A tyrosine on a loop is the landmark of this site, offering a binder a broad aromatic ring among prolines, glycines and exposed stretches of backbone. It belongs to a cupin type-2 domain-containing protein from Candidatus Gottesmanbacteria, the target of a 77-residue minibinder. All structures and binding effects described here come from prediction, not measurement.

Target sequence, possibly one domain of the protein: MQKKSYAKIPFLPASHENKTYPGVLKKILFTHKDFLENGHVRMINWAFLPIGSSFTAHYHEDMEEVFIITTGKVKLCVENKQFILKSGDSILIPAKSVHQMINFGQKDVNYIVIGISKKGIGNTVSVTNYKYYHAKIR

Starting binder: MAPGITEDEYADATQRAKALIKMLKALKDKIKTTKDKQKREGFRNHYDRNVLSLIQTLEEMTGDRAKAERMAKEALA

Predicted structure:
């Protein structure tokens, strides 16, 4: 049994982010080694997305993700679609779907991320054309 | 310290403020060194909005918005 005290877990730049000005910071709550050996949950993280920040657009080759918004209101772009998510909302993002969150609001956004993969590997691919997805699909 | 804040809450807010200051200093450097006007304005807008997160975090720590604004200005000078 493992209890994780939120306040004592450090914030780190997410692995797909620039280390000096990351768009999102994460607390690692649980890693794949904390779960059943043959299980498919790869990680559970808490994420902090400051006012005006967005994380680098990316997709996962073999991992799907659930995002659960705990605080704030955020825009999520998935492929050519946009969603507005509020506190309590959740979304499942399939593997190989390019996604990016943008905090356009006046408050910090926090959310939980759950990574799920068949093989226990969550390869991440950054998308250098993030403005194409961010600049509107209208 | 803000009235009623716990040691754990204060420590977490301190951690967030330190991370935000580091990010803001990096953005300030990007503003100084980016020659393309459109990209520079993007970094400026990002910086200005991230400052709001820093001020709100410092307000959690102090309980005083005016003090939080002064602290942010001093840290980013």
């Amino acid at each position: 049994m493992q209890k994780k005290s939120y306040a004592k877990i450090p914030f780190l730049p997410a692995s797909h982010e620039n280390k000096t000005y990351p768009g999102v910071l994460k607390k690692i709550l649980f890693t794949h080694k904390d779960f059943l050996e043959n299980g498919h949950v790869r990680m559970i993280n808490w994420a902090f997305l400051p006012i005006g920040s967005s994380f680098t657009a990316h997709y996962h080759e073999d991992m799907e993700e659930v995002f659960i918004i705990t605080t704030g209101k955020v825009k999520l772009c998935v492929e050519n679609k946009q969603f507005i998510l509020k506190s309590g909302d959740s979304i499942l993002i399939p593997a190989k779907s390019v996604h990016q969150m943008i905090n356009f609001g006046q408050k910090d956004v926090n959310y939980i991320v759950i990574g799920i993969s068949k093989k226990g590997i969550g390869n991440t691919v950054s998308v250098t054309n993030y403005k194409y997805y961010h600049a509107k699909i209208r | 310290m803000a009235p009623g804040i716990t040691e754990d809450e204060y420590a977490d807010a301190t951690q967030r403020a330190k991370a935000l200051i580091k990010m803001l200093k990096a953005l300030k450097d990007k503003i100084k060194t980016t020659k393309d006007k459109q990209k520079r304005e993007g970094f400026r807008n990002h910086y200005d909005r991230n400052v709001l997160s820093l001020i709100q975090t410092l307000e959690e720590m102090t309980g005083d918005r005016a003090k939080a604004e002064r602290m942010a200005k001093e840290a980013l000078a």

The binder's first helix runs past the target's Tyr6, Phe11, Phe48 and that landmark, Tyr21. Its second helix meets the target loops around Ile51 and Gly105. Each round edits the template, meaning the best design so far, and is judged against it.

Round 1 changes the binder's Arg49 to Gly. Next to the template, the variant is predicted to bind far worse. The arginine lies against the target's Ile51 and Gly52 and hydrogen bonds to the backbone of Phe104 and Gly105. With glycine, no reliable binding mode emerges. This template may depend on those contacts, or suffer from glycine's tendency to loosen a helix.

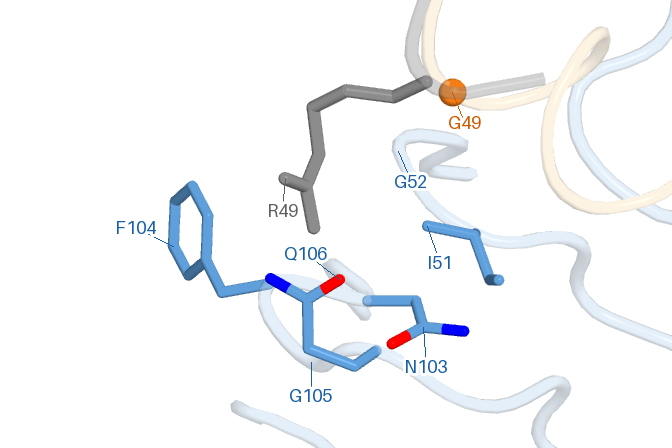
Arg49 to Gly, overlaid on the earlier pose near target Ile51, Gly52, Phe104 and Gly105, with the old side chain gray, the new one orange and target residues blue. Throughout, dashed lines are the polar contacts of just the one model drawn; some don't hold up in repeat predictions, and the text doesn't count them.

Round 2 takes Lys30 to Ala. If this edit goes ahead, the template is expected to remain the better binder. Lysine rests against the target's Tyr21, which alanine only grazes, and the binder's Gln15 and Arg49 lose hydrogen bonds to the backbone of target Phe11 and Gly105, respectively. Lysine's long hydrocarbon stem probably helps cover the ring.

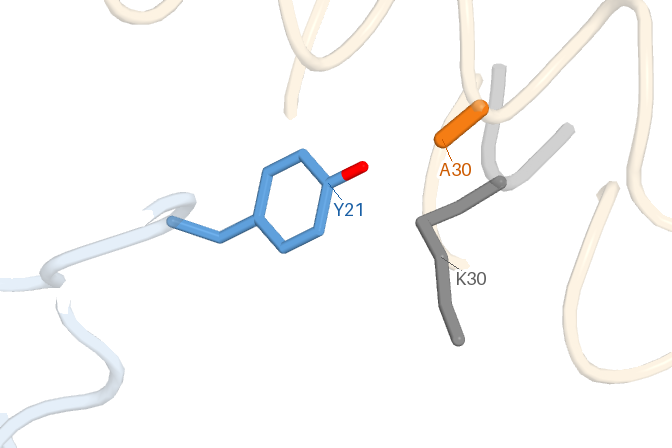
Lys30 to Ala beside target Tyr21.

Round 3 tries Phe43 to Leu. In silico, affinity is on par with the template. Phenylalanine only brushes the target's Tyr21 and leucine makes no lasting contact, so there seems little to lose. The template keeps Phe43.

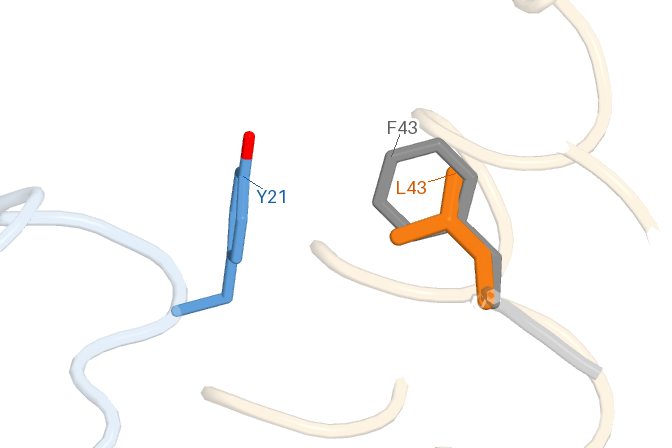
Phe43 to Leu, with target Tyr21.

Round 4 combines Asp8 to Glu, Phe43 to Ile and Leu52 to Phe. Together they appear, in the model, to impair binding severely. The template's Asp8 sits against target Ala7, Phe43 skims Tyr21 and Leu52 leans on Ile51, but the variant cannot be placed with confidence. A bulkier ring might crowd Ile51, although no edit can be singled out.

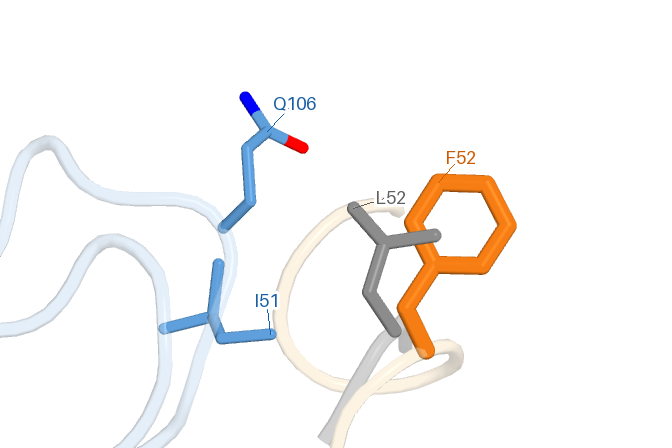
Leu52 to Phe near target Ile51 and Gln106.

Round 5 brings Asp12 to Val, His46 to Ser and Ser53 to Asn, and the computed affinity shows no real departure from the template. Valine gives up aspartate's contact with target Tyr6 and its salt bridge to Lys27. Position 46 trades a hydrogen bond to the target's Ser53 for one to the backbone of Ile51. Asparagine loses the bonds that the binder's own Ser53 makes to target Ile51 and Asp108. The binder also docks differently, so the tie says little about what these contacts are worth in the original pose. The template stays.

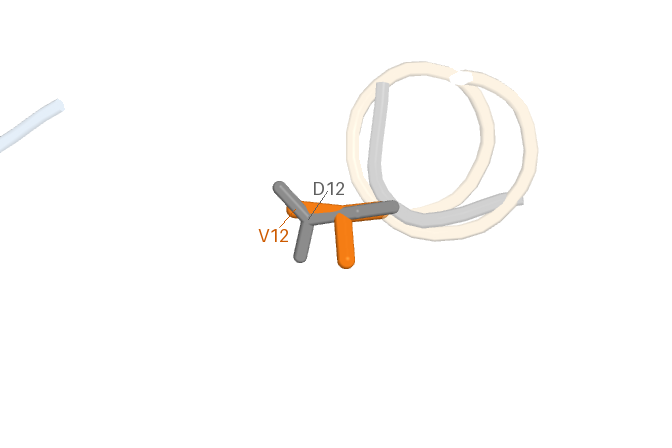
Asp12 to Val, with the old binder overlaid on the new pose and no target residue near enough to draw.

Round 6 changes Gln15 to Glu, Met23 to Ile and the binder's Ser53 to Glu. Beside the template, predicted binding is far worse, and no dependable pose is found. In the template, Gln15 hydrogen bonds to the backbone of target Phe11, Met23 covers Pro22 and Leu25, and the serine bonds to Ile51 and Asp108. Glutamate at 15 would lack glutamine's amide donor, and at 53 it would bring negative charge toward Asp108. Any of the edits could contribute.

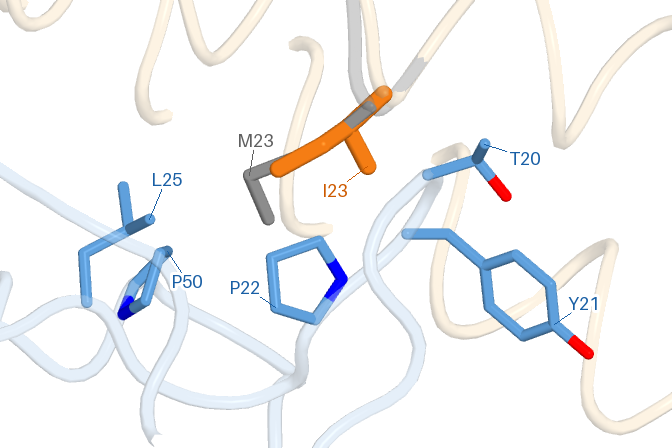
Met23 to Ile, overlaid on the earlier pose near target Tyr21, Pro22 and Leu25.

Round 7 takes His46 to Leu. With this edit, the template is expected to be outperformed. Histidine's hydrogen bond to the target's Ser53 gives way to close packing against the same residue. Leucine favors helices and is easier to strip of water, which may outweigh the lost bond. The Leu46 design becomes the template.

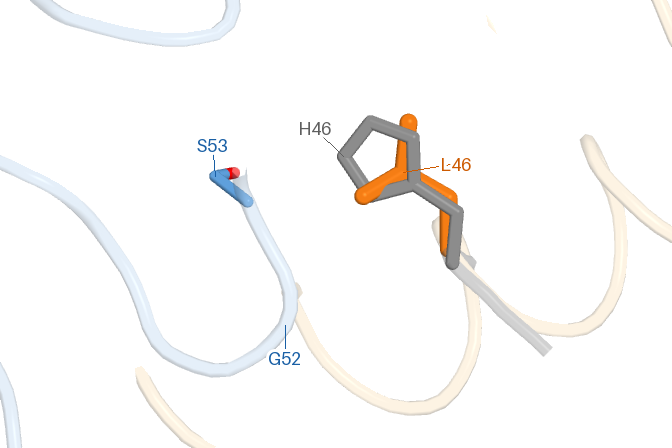
His46 to Leu beside target Gly52 and Ser53.

Round 8 combines Asp12 to Gln, Lys22 to Arg and Leu27 to Gln. In silico, affinity declines. Gln12 touches target Tyr6 and Ala7 but, being neutral, cannot keep the salt bridge to Lys27. Gln27 mostly withdraws from target Tyr21, and position 22 loses its faint contact with Thr20. The binder's Asp8 and Met23 also let go of target Ala7 and Leu25. Lost charge pairing and thinner cover for the tyrosine are both plausible causes.

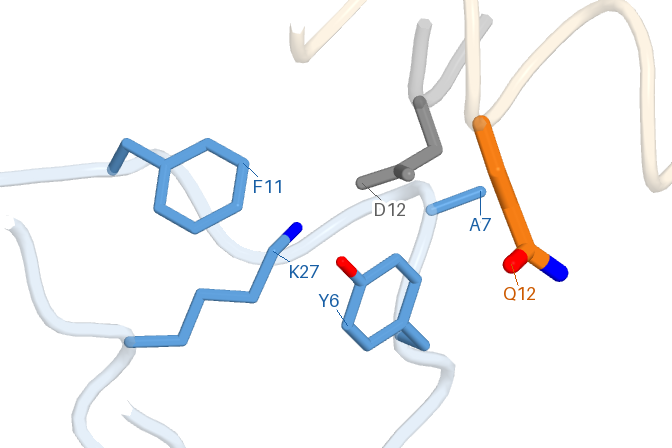
Asp12 to Gln among target Tyr6, Ala7, Phe11 and Lys27.

Round 9 introduces Met1 to Arg, Lys22 to Asn and Leu46 to Arg, which together appear to improve modelled binding. Position 1 stays clear of the target, and position 22 still just skims Thr20. Where leucine sat against the target's Ser53, Arg46 reaches to Tyr21, lying against it and hydrogen bonding to the backbone of Tyr21 and Pro22. The binder's Gln15 gains a bond to the backbone of target Ile9. Arginine's guanidinium group suits exposed carbonyls, making position 46 the likeliest contributor, though this round does not isolate it. All three edits enter the template.

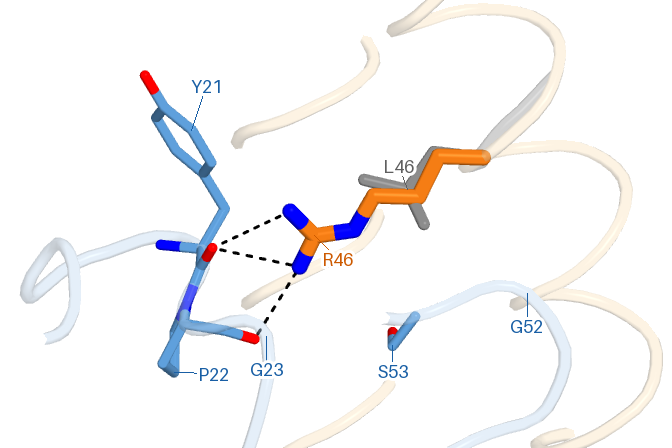
Leu46 to Arg, with target Tyr21, Pro22, Gly23, Gly52 and Ser53.

Round 10 tries Met23 to Val, and the prediction registers essentially no change. Valine keeps methionine's contacts with target Tyr21 and Pro22 but falls short of Leu25. The binder's Gln15 loses its bonds to target Ile9 and Phe11, and Arg46 stops resting against Tyr21. The contacts do not explain why these losses cost so little. Met23 stays.

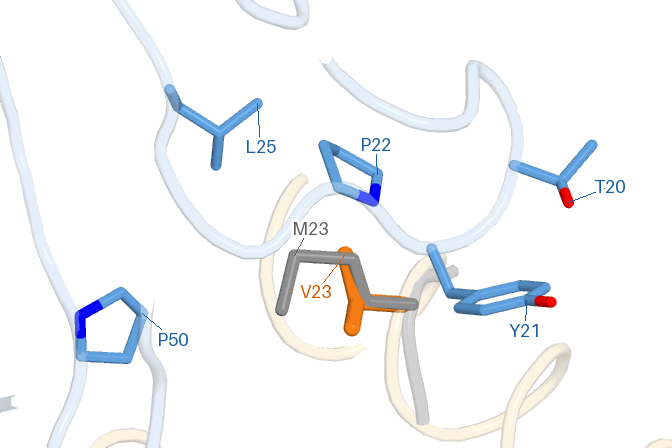
Met23 to Val near target Tyr21, Pro22 and Leu25.

Round 11 changes Met23 to Trp. Relative to the template, the variant is predicted to bind far worse. Tryptophan keeps methionine's partners and spreads onto target Gly23, Val24 and Pro50. Meanwhile, the binder's Gln15 loses its bond to Ile9, Arg46 loses its packing with Tyr21, and Glu60 comes close to the target's like-charged Asp108. The large ring probably shifts the binder into a poorer fit: touching more of the target need not help.

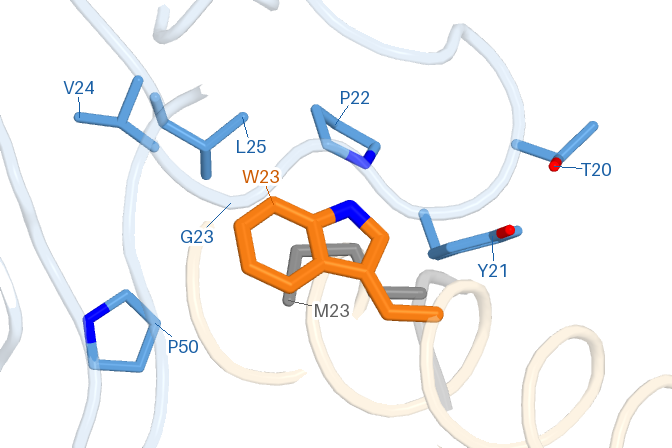
Tryptophan in place of Met23, beside the target's Thr20 to Leu25 stretch and Pro50.

Round 12 takes Arg49 to Lys. The template is expected to be matched as a binder. Lysine still lies along target Ile51 and Gly52 but drops the hydrogen bonds to the Phe104 and Gly105 backbone, which suggests that this template can spare them. With nothing gained, Arg49 remains.

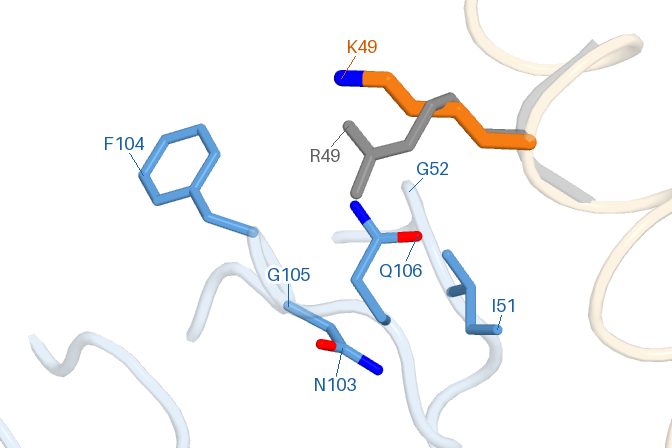
Arg49 to Lys, with target Ile51, Gly52, Phe104 and Gly105.

Round 13 combines Met23 to Trp, Arg46 to Trp and the binder's Ser53 to Tyr. In silico, affinity falls sharply, and no convincing complex forms. Large aromatics replace the residues that meet the target's Tyr21 loop and its Pro50, Ile51 and Asp108, so crowding is a reasonable guess. Trp23 is already damaging alone, leaving the share of the other edits unknown.

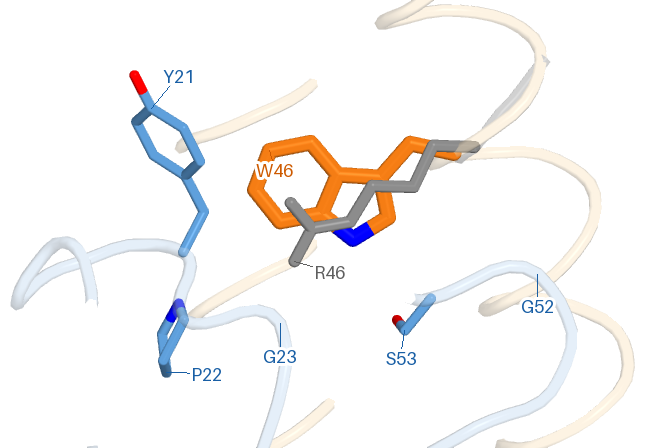
Arg46 to Trp, overlaid on the earlier pose near target Tyr21, Pro22 and Ser53.

Round 14 changes only the binder's Ser53 to Arg. This appears to impair predicted binding severely. The serine nestles against target Pro50 while hydrogen bonding to Asp108 and the backbone of Ile51, and with arginine the model finds no settled pose. A positive charge looks attractive beside Asp108, but there is probably too little room for so long a side chain.

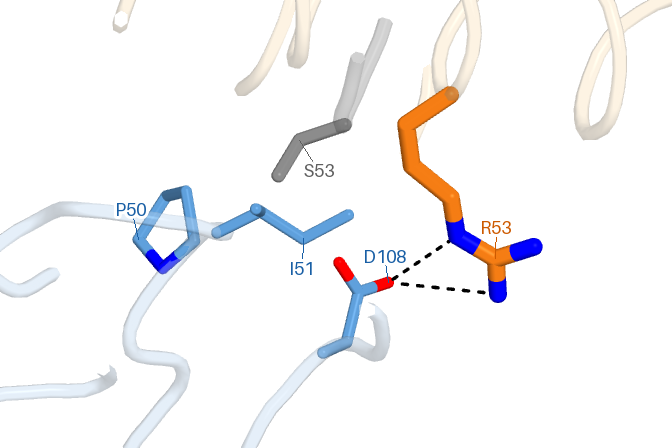
Binder Ser53 to Arg near target Pro50, Ile51 and Asp108.

Round 15 tries Leu27 to Ile, and the computed verdict is a tie with the template. Both side chains rest against the target's Tyr21, which seems content with either shape of hydrophobic partner. Leu27 is retained.

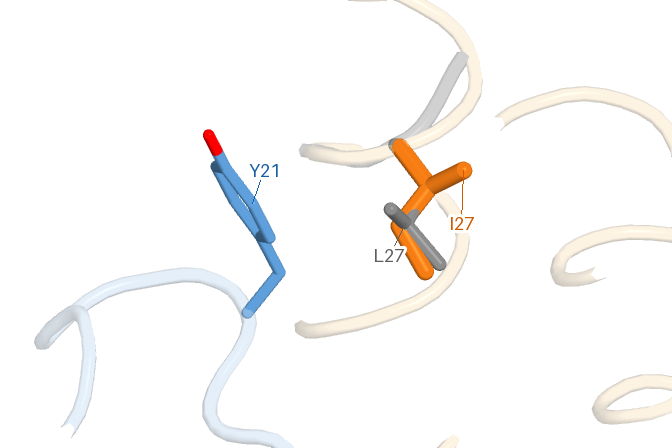
Leu27 to Ile beside target Tyr21.

Round 16 takes Asn50 to Ala. Compared with the template, predicted binding is worse. Asparagine hydrogen bonds to the target's Ser53 and to the backbone of Ile51, and its own backbone bonds to Ile51 too. Alanine hardly reaches Ile51. The binder's Met23, Arg46 and Ser53 also lose packing with target Pro22, Tyr21 and Pro50, respectively, suggesting that the short amide holds the surrounding interface in register.

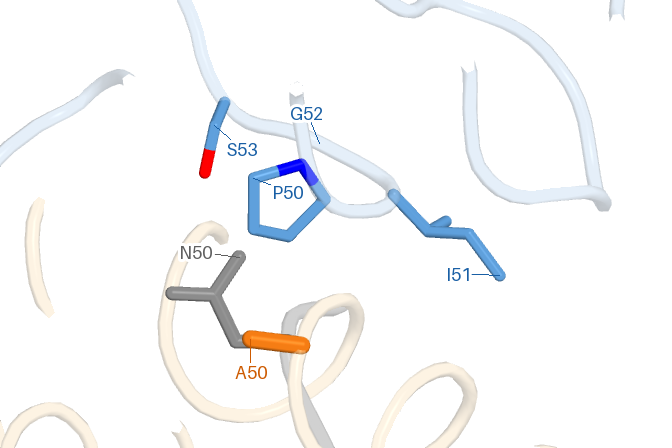
Asn50 to Ala, with target Pro50, Ile51, Gly52 and Ser53.

Round 17 combines Arg49 to Lys, Asn50 to Ala and Met61 to Leu. Should these go ahead, the template is expected to stay the stronger binder. Lys49 again keeps its packing without the backbone bonds, Ala50 again forfeits asparagine's hydrogen bonds, and position 61 stays off the target. The binder's Gln15 loses its bond to target Phe11, while Leu52 and Ser53 ease away from Ile51 and Pro50. Since Lys49 alone is neutral and Ala50 alone is harmful, the alanine is the likeliest cause.

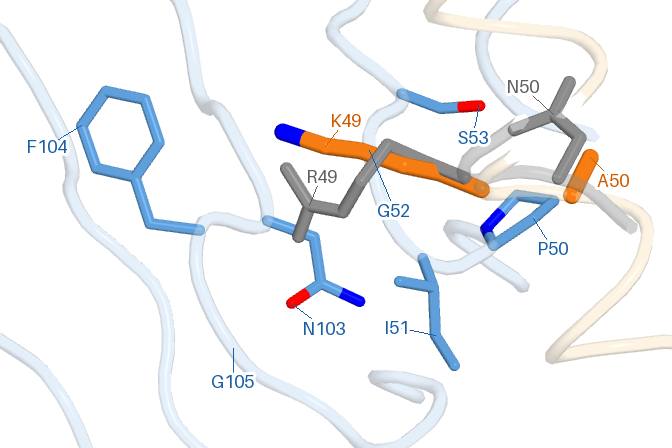
Arg49 to Lys and Asn50 to Ala near target Ile51, Gly52, Ser53, Phe104 and Gly105.

Round 18 repeats Arg49 to Gly, now on the current template. In silico, affinity is about level. Glycine keeps only a glancing contact with target Ile51 and Gly52 and loses the bonds to Phe104 and Gly105. The binder's Arg46 loosens its hold on Tyr21 and Pro22, and its Ser53 leaves Pro50. The contacts alone do not explain the contrast with round 1, but the edits adopted since may make the binder less reliant on position 49. The template is unchanged.

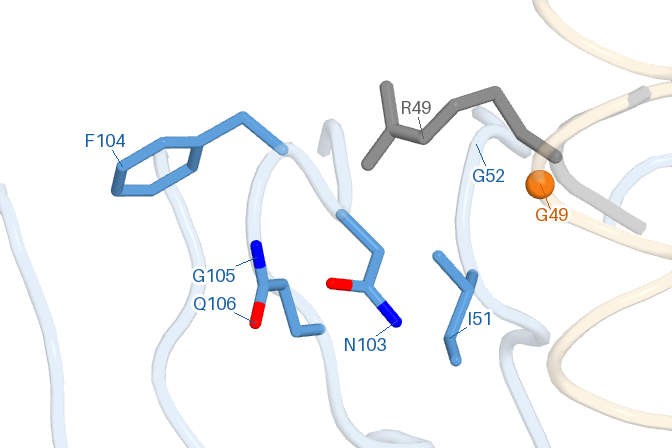
Arg49 to Gly, with target Ile51, Gly52, Phe104 and Gly105.

Round 19 changes Arg46 to Lys, which appears to weaken modelled binding. Arginine's contact with target Tyr21 and its bonds to the Tyr21 and Pro22 backbone disappear, leaving lysine just brushing Gly52. The charge is the same, so arginine's advantage probably lies in its reach and its flat group of hydrogen bond donors.

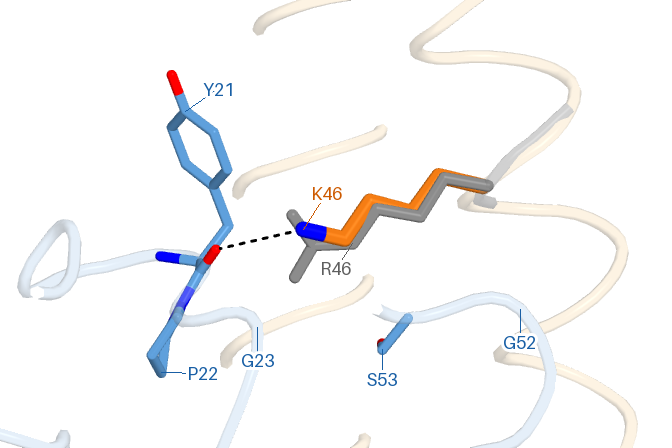
Arg46 to Lys near target Tyr21, Pro22 and Gly52.

The best design overall is the one from round 9, which differs from the start by Met1 to Arg, Lys22 to Asn and His46 to Arg. It is predicted to bind far better than the starting binder, with a confidently modelled interface.

Final binder: RAPGITEDEYADATQRAKALINMLKALKDKIKTTKDKQKREGFRNRYDRNVLSLIQTLEEMTGDRAKAERMAKEALA

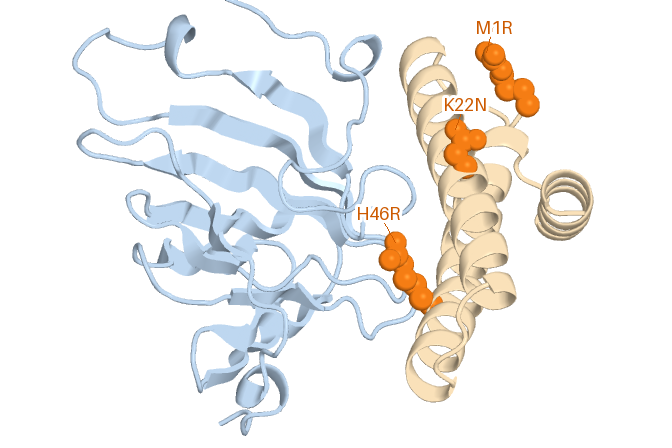
The final complex, with the target pale blue, the binder pale orange and the side chains that differ from the start as orange spheres.

For this target, the predictions favor a binder that surrounds Tyr21 and bonds to exposed loop backbone. Arginine at binder position 46 does both, and lysine is no substitute. The ring is also covered by the long Lys30, leucine or isoleucine at 27, and a moderately sized hydrophobic residue at 23, either methionine or valine. Around target Ile51, the predictions favor compact polar side chains: Asn50, and the binder's Ser53, which also reaches Asp108. Position 49 becomes tolerant once the rest of the interface improves. The binder's Asp12, paired with target Lys27, and Gln15, bonded to the backbone around Phe11, seem worth keeping, though neither is tested alone. The edits to avoid are tryptophan at 23, long or bulky side chains at 53, and alanine at 30 or 50.